The binder covered a patch near the C-terminal end of a bacterial tRNA-specific adenosine deaminase, where a helix, a short strand and neighbouring loops present aromatic side chains among polar and charged ones. It was an 84-residue minibinder that met this surface with its third and fourth helices.

Target sequence: MNDYIEYAIIEAKKALAIGEVPVGAIIVKENKIIAKSHNLKESLKDPTAHAEILAIKEACNTIHNWRLKGCKMYVTLEPCAMCASAIIQSRISELHIGTFDPVGGACGSVVNITNNSYLKNNLNIKWLYDDECSRIITNFFKNIR

Starting binder: QETPEQIARLIEQLPQDDTPEGRRARRELLEIARTAPPDLIDRQLQIAPRQLASSDRAGDPEYNVRQVEKFIRVFRDMAEYANQ

Backbone model:
Amino acid sequence: MNDYIEYAIIEAKKALAIGEVPVGAIIVKENKIIAKSHNLKESLKDPTAHAEILAIKEACNTIHNWRLKGCKMYVTLEPCAMCASAIIQSRISELHIGTFDPVGGACGSVVNITNNSYLKNNLNIKWLYDDECSRIITNFFKNIR
Amino acid sequence: QETPEQIARLIEQLPQDDTPEGRRARRELLEIARTAPPDLIDRQLQIAPRQLASSDRAGDPEYNVRQVEKFIRVFRDMAEYANQ
């Protein structure tokens, strides 16, 4: 059995090591990882360079299709509104969230982009409540104060 | 906004056994609910027990206690983060 959130955590730790907000994401298709990414906003000077966005771009390039139907995303921190919308647009089937984000989470914590009937999506959200994910984020922001 | 009584009822619906460990876990989760900023975690306090209750393993008291302990650690971390 594969615990795919652990691979996203490895990506989050890579972001941490270079001074980025430590968020990692992976995309899985047919039990194979097809994308692994982490936050690179500061490094690329790009406000859209979130782990989720970069993972979607990599996955689409890998399968040569913008549609990621049947794919599962594992992300260490609840997506913001930008990423939640991108995940819906990409047709990802399942979103596994390591920990919720009470500051910026847009999948149910602060706002919920994913349950809007106007967007007509069937995204299945799984909340993992993974304490390594919550600890990484909490420690990062504590240490930069 | 959820009242303390509404949050207490949601937490009491968590499927767990009546062991000392289970009772301690419930008390700790209620304390987090009482002391955290109410708007920041009360949605997750509804989501977590419902997701656990719908799990294949919701009938296993030992599994439920372990899941509640994970909720406690995560909710404590996220409440701390939100207060920074």

All structures and binding effects were computed, and none was measured. Each trial modified the baseline, the best design up to that point. Below, residues numbered up to 84 are the binder's, and higher numbers are the target's.

## Trial 1: Ala48Ser/Tyr81Phe

Ala48, in helix 3, rested on the target's Tyr129, while Tyr81, in helix 4, lay against Pro102, Val103, Ile137, Thr138 and Phe141. Predicted affinity fell sharply, and the variant could not be placed reliably. A new hydroxyl beside Tyr129 or the lost one at position 81 could have been responsible.

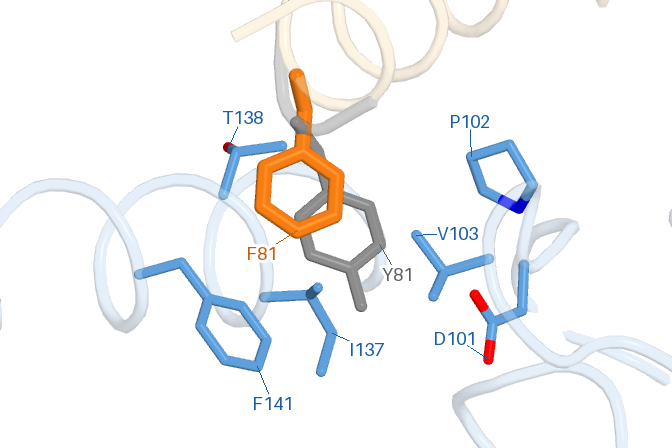
Tyr81Phe near Pro102, Val103 and Phe141, with the old side chain gray, the new one orange and target residues blue. Throughout, dashed lines are the polar contacts of just the one model drawn; the description keeps to bonds found in a majority of the models.

## Trial 2: Ala48Leu/Asp77Asn

Ala48 touched Tyr129; Asp77, in helix 4, hydrogen-bonded to Ser134, the backbone of Arg135 and, through its own backbone, Thr138. The modelled interaction got stronger, and this variant became the baseline.

Leu48 stayed on Tyr129, and Asn77 hydrogen-bonded to Asp131 and Ser134. Elsewhere, Lys70 reached Tyr129 and Met78 reached Thr99, while Ile41 and Gln44 lost some contacts. Leucine may cover the ring better, and a neutral amide can donate a hydrogen bond to Asp131 where aspartate would be repelled, but neither substitution was tested alone.

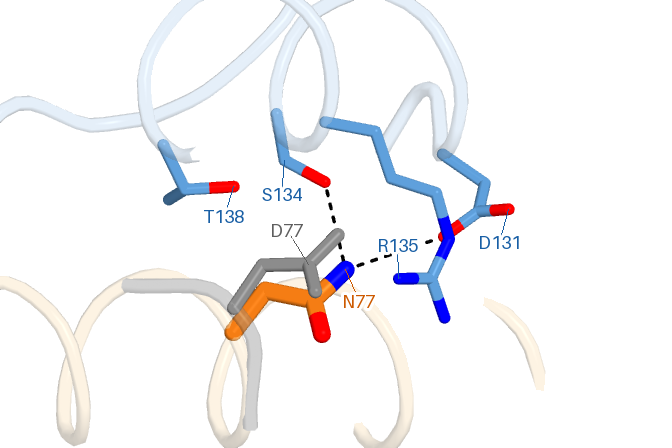
Asp77Asn with Asp131, Ser134, Arg135 and Thr138.

## Trial 3: Lys70Glu/Tyr81Thr

Lys70, in helix 4, bonded to the backbone of Leu128 and leaned on Tyr129; Tyr81 spanned the patch around Pro102 and Phe141. A large fall in predicted affinity followed, with no dependable pose. Glutamate cannot donate lysine's hydrogen bond, and threonine is much shorter than tyrosine, so either may have hurt.

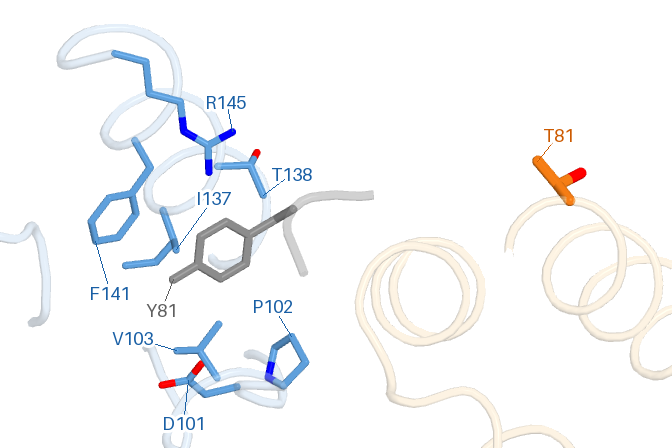
Tyr81Thr laid onto the earlier design's pose, near Pro102, Val103 and Phe141.

## Trial 4: Gln51Met

Gln51, in helix 3, lay against Trp127 and hydrogen-bonded to its backbone. With methionine there, the modelled interaction got weaker. Met51 contacted Tyr129 instead, Leu48 came off that ring, and Lys70 lost its bond to Leu128. The exposed backbone of the target's strand probably favored a polar partner.

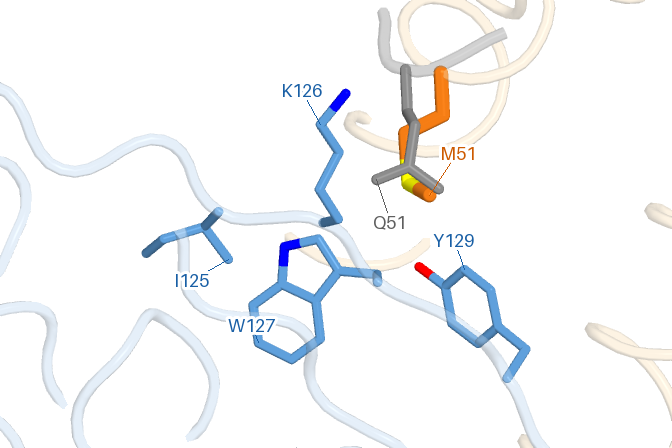
Gln51Met with Lys126, Trp127 and Tyr129.

## Trial 5: Arg43Gln/Gln51Leu

Arg43, in helix 3, touched the loop residue Gly108, and Gln51 held Trp127. Predicted affinity fell steeply. Gln43 still met Gly108, but Leu51 lay on Tyr129 without the backbone bond. That loss echoed trial 4, though removing arginine's charge and reach may also have counted.

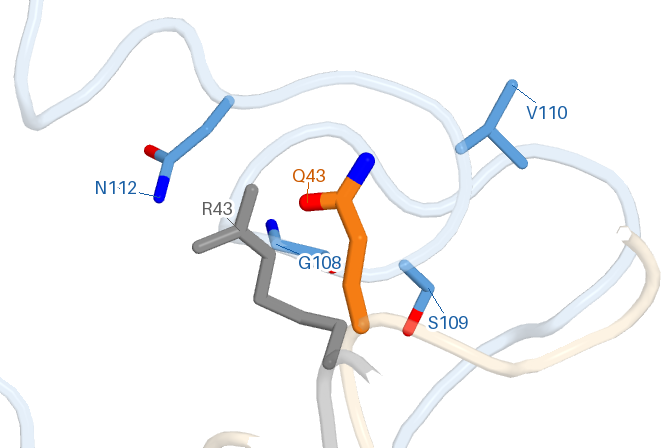
Arg43Gln beside Gly108, Ser109 and Val110.

## Trial 6: Met78Arg

Met78, in helix 4, nestled among Thr99, Phe100, Pro102 and Ser134. The modelled interaction became far weaker, and no trustworthy arrangement emerged. This largely nonpolar niche probably could not accommodate a bulky, charged group that is costly to strip of water.

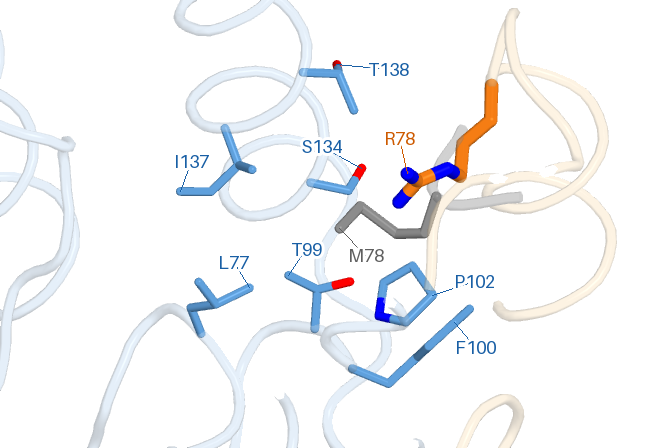
Met78Arg laid onto the earlier design's pose, among Thr99, Phe100, Pro102 and Ser134.

## Trial 7: Gln84Trp

The C-terminal Gln84 only grazed Arg145. Predicted affinity fell when tryptophan replaced it. Trp84 lay against Phe141, Lys142 and Arg145, but the binder shifted: Leu14, Gln16 and Asp17 engaged Tyr129, Trp127 and Lys126 respectively, while Gln44 left Phe100 and Ser109, and Ile47 left Trp127. The added contacts apparently brought no net benefit.

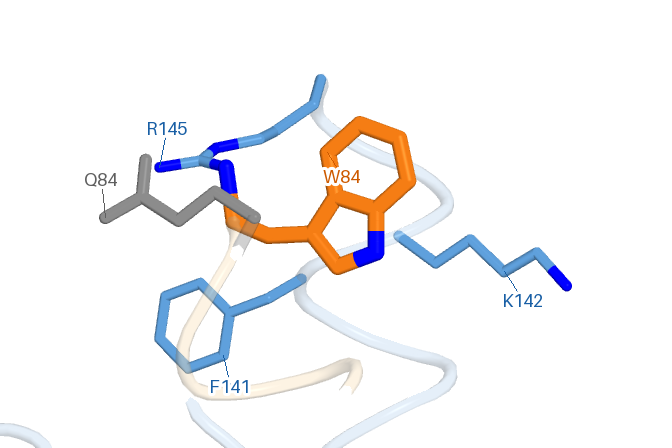
Gln84Trp with Phe141, Lys142 and Arg145.

## Trial 8: Leu40Lys/Arg73Asp

Leu40, in helix 3, sat on Pro102, and Arg73, in helix 4, brushed Asp131. The modelled interaction weakened greatly, leaving the binder's position uncertain. Lysine put a charge at a nonpolar contact and aspartate put like charges close together; either could explain the result.

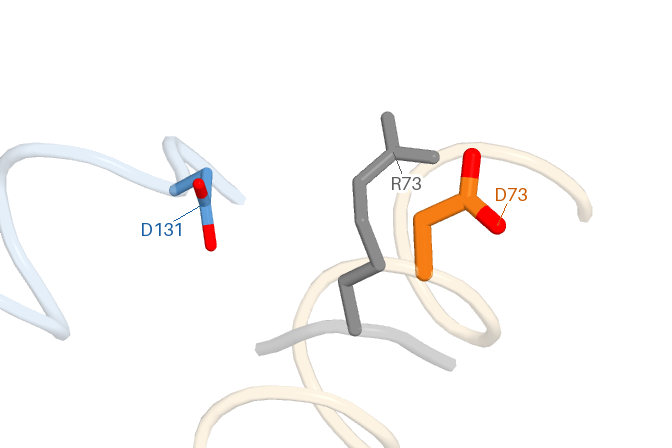
Arg73Asp laid onto the earlier design's pose, beside Asp131.

## Trial 9: Leu48Asp/Met78Ala

Leu48 covered Tyr129, and Met78 filled the niche by Phe100 and Pro102. Predicted affinity dropped a long way, and no convincing complex formed in the model. Both substitutions removed hydrophobic packing, one by adding charge and the other by shortening the side chain, and their effects could not be separated.

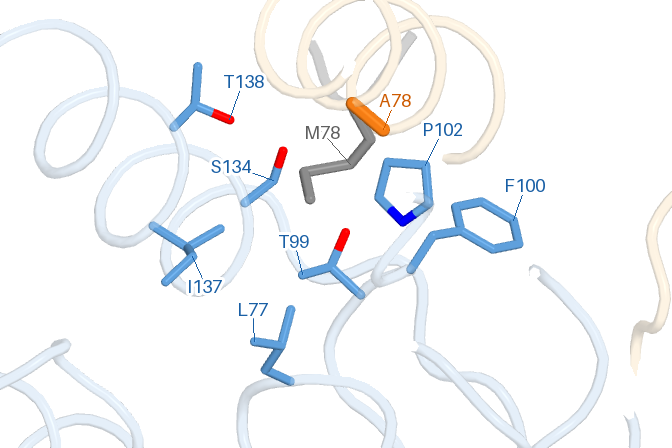
Met78Ala among Thr99, Phe100, Pro102 and Ser134.

## Trial 10: Gln67Arg/Phe75Gln

In helix 4, Gln67 made only glancing contact with Tyr129, whereas Phe75 rested on Phe100. The pair made the modelled interaction much weaker, with no reliable placement. Losing the contact between aromatic rings is a plausible cause, although Arg67 cannot be ruled out.

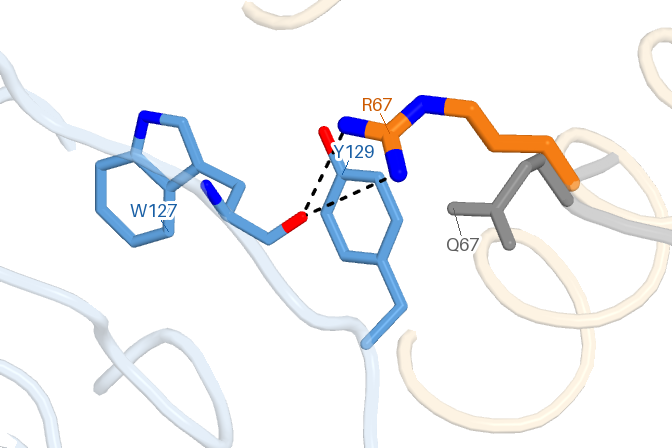
Gln67Arg near Trp127 and Tyr129.

## Trial 11: Gln51Ile

Gln51, bonded to the backbone of Trp127, was next exchanged for isoleucine. Predicted affinity fell heavily. Ile51 still touched Trp127 but could not hydrogen-bond through its side chain, and Lys70 also let go of Leu128. New links from Gln44 to Tyr129 and Arg73 to Asp131 did not compensate. Isoleucine's branching, which suits helices less well, may explain why it fared worse than methionine.

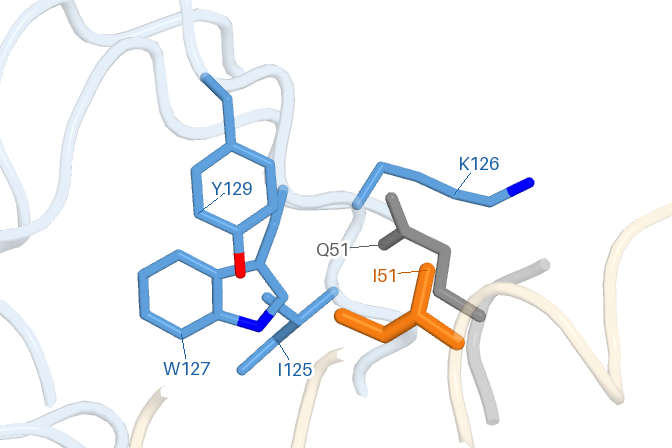
Gln51Ile with Lys126, Trp127 and Tyr129.

## Trial 12: Arg43Asp/Asn77Ser

Arg43 lay by Gly108, while Asn77 bridged Asp131 and Ser134. The modelled interaction was far weaker, and the pose was unresolved. Serine may have been too short to make that bridge, and the charge reversal at position 43 may have disturbed the loop contact.

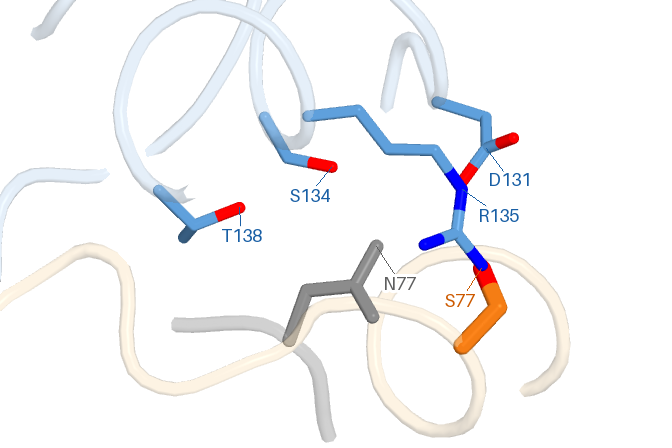
Asn77Ser laid onto the earlier design's pose, near Asp131 and Ser134.

## Trial 13: Leu40Val/Asn77Gln

Leu40 contacted Pro102, and Asn77 made its hydrogen bonds to the target's helix. Again predicted affinity fell sharply. Val40 touched Pro102 and Ser109, but Gln77 only skimmed Asp131, Ser134 and Thr138; Leu48 also left Tyr129, and Lys70 lost its bond to Leu128. The longer amide may have overshot its partners, though valine's share is unknown.

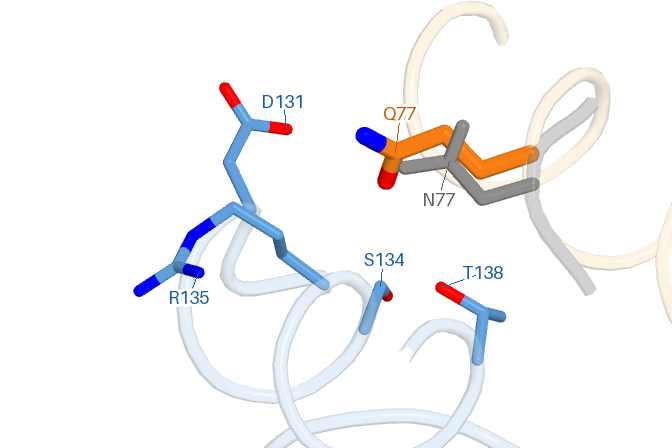
Asn77Gln with Asp131, Ser134 and Thr138.

## Trial 14: Phe71Tyr

Phe71, in helix 4, sat against Tyr129. Adding a hydroxyl left predicted affinity essentially unchanged, and the baseline was kept. Tyr71 preserved the ring contact, which may explain the tolerance. The binder shifted with the same gains and losses elsewhere as in trial 7, so that movement alone probably did not explain the earlier fall.

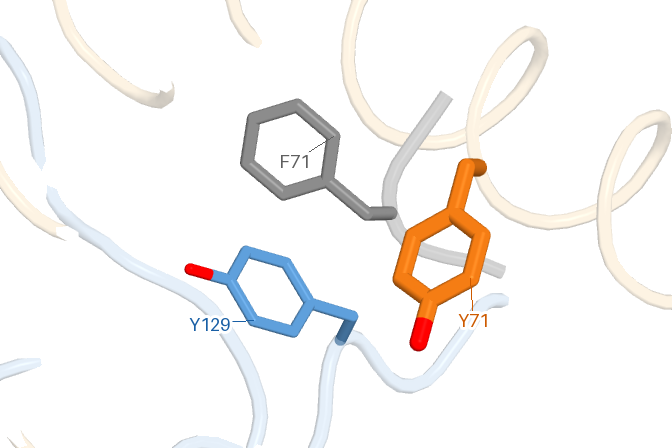
Phe71Tyr beside Tyr129.

## Trial 15: Lys70Met

Lys70 lay along Tyr129 and donated a hydrogen bond to the backbone of Leu128. Methionine made the modelled interaction much weaker. Met70 scarcely reached Tyr129 or Asp131, suggesting that a long, flexible chain was not enough without lysine's charged, hydrogen-bonding tip.

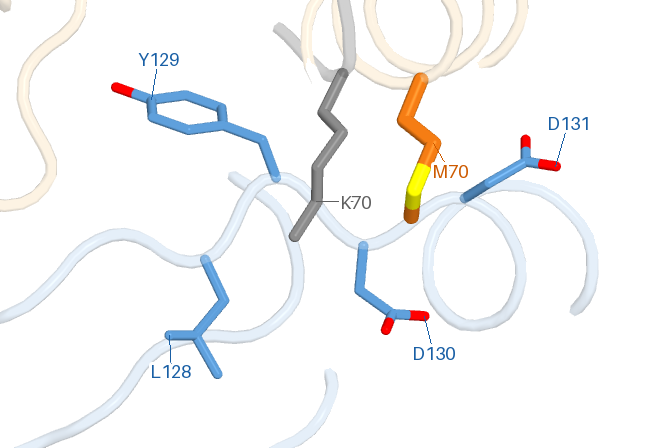
Lys70Met with Leu128, Tyr129 and Asp131.

## Trial 16: Val74Met

Val74, in helix 4, was tucked among Phe100, Tyr129, Asp130 and Ser134. Predicted affinity fell with this substitution. Met74 kept both aromatic neighbours and reached Thr99, but lost Asp130 and Ser134. Compact valine seems to have fitted this space better.

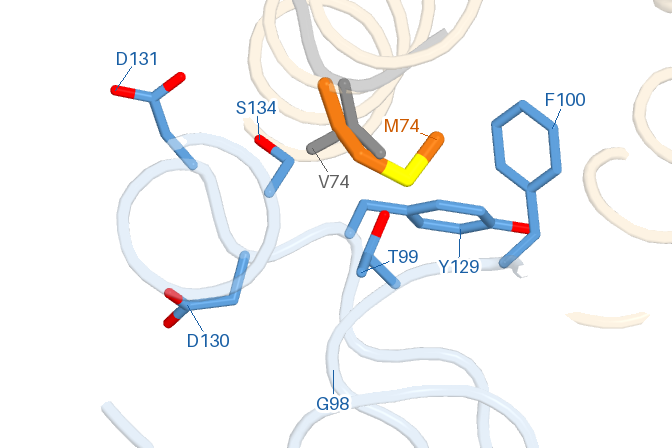
Val74Met among Thr99, Phe100, Tyr129, Asp130 and Ser134.

## Trial 17: Gln51Phe

Phenylalanine took the place of Gln51, the hydrogen-bonding partner of Trp127. The modelled interaction got weaker. Phe51 spread across Trp127, Leu128 and Tyr129, and Arg73 and Met78 gained contacts, while Val74 lost Asp130. Broader packing apparently could not replace the bond to the strand's backbone.

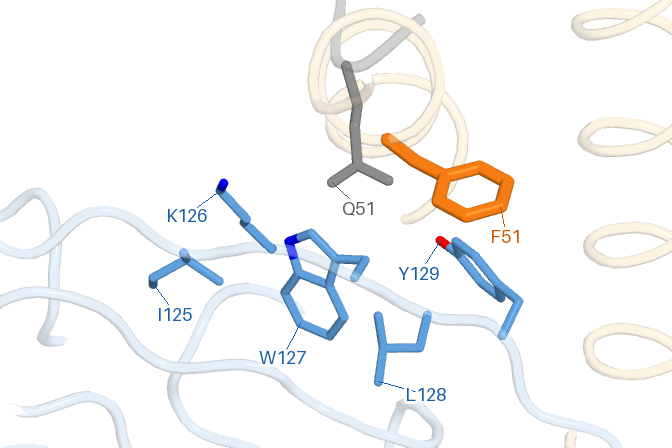
Gln51Phe with Trp127, Leu128 and Tyr129.

## Trial 18: Pro49Leu

Pro49, in helix 3, had no consistent contact with the target. Predicted affinity rose, and the variant became the baseline. Leu49 made no lasting contact either, so its contacts do not explain the gain. Proline lacks the backbone NH used in helical hydrogen bonding, and replacing it may have steadied the helix carrying Leu48 and Gln51.

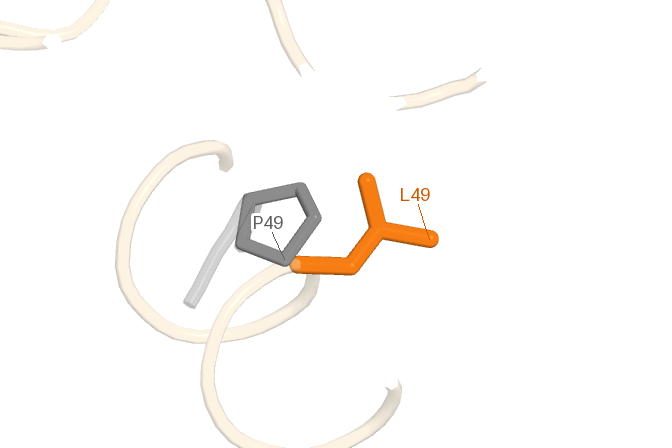
Pro49Leu, with no target residue close enough to be drawn.

## The final design

The best design carried Ala48Leu/Pro49Leu/Asp77Asn, and its predicted affinity was far higher than that of the starting binder.

Final binder: QETPEQIARLIEQLPQDDTPEGRRARRELLEIARTAPPDLIDRQLQILLRQLASSDRAGDPEYNVRQVEKFIRVFRNMAEYANQ

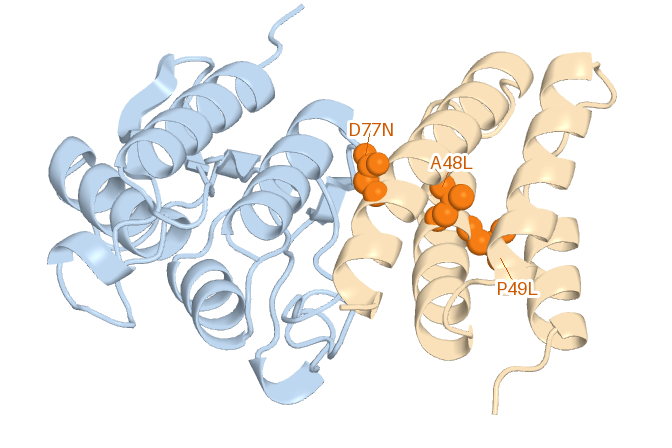
The whole final complex, with the target pale blue, the binder pale orange and side chains that differ from the start as orange spheres.

## What the predictions favor

The predictions favored a nonpolar centre on the target's Phe100, Pro102 and Tyr129: compact valine at binder position 74, methionine at 78, and phenylalanine or tyrosine at 71. Leu40, Leu48, Phe75 and Tyr81 extended this packing, although they were varied only in pairs.

Around that centre, the models preferred well-placed hydrogen bonds: glutamine at 51 for the backbone of Trp127, lysine at 70 for that of Leu128, and probably asparagine at 77 for Asp131 and Ser134. In the final model, Arg43 and Gln44 also bonded to the loop around Ser109. Position 49, away from the target, did better with helix-friendly leucine than with proline.

The predictions argued against hydrophobic replacements at 51 and 70, arginine at 78, and extra bulk at 74 or 84. Paired trials also cautioned against charges at nonpolar contacts and acidic side chains near Asp131.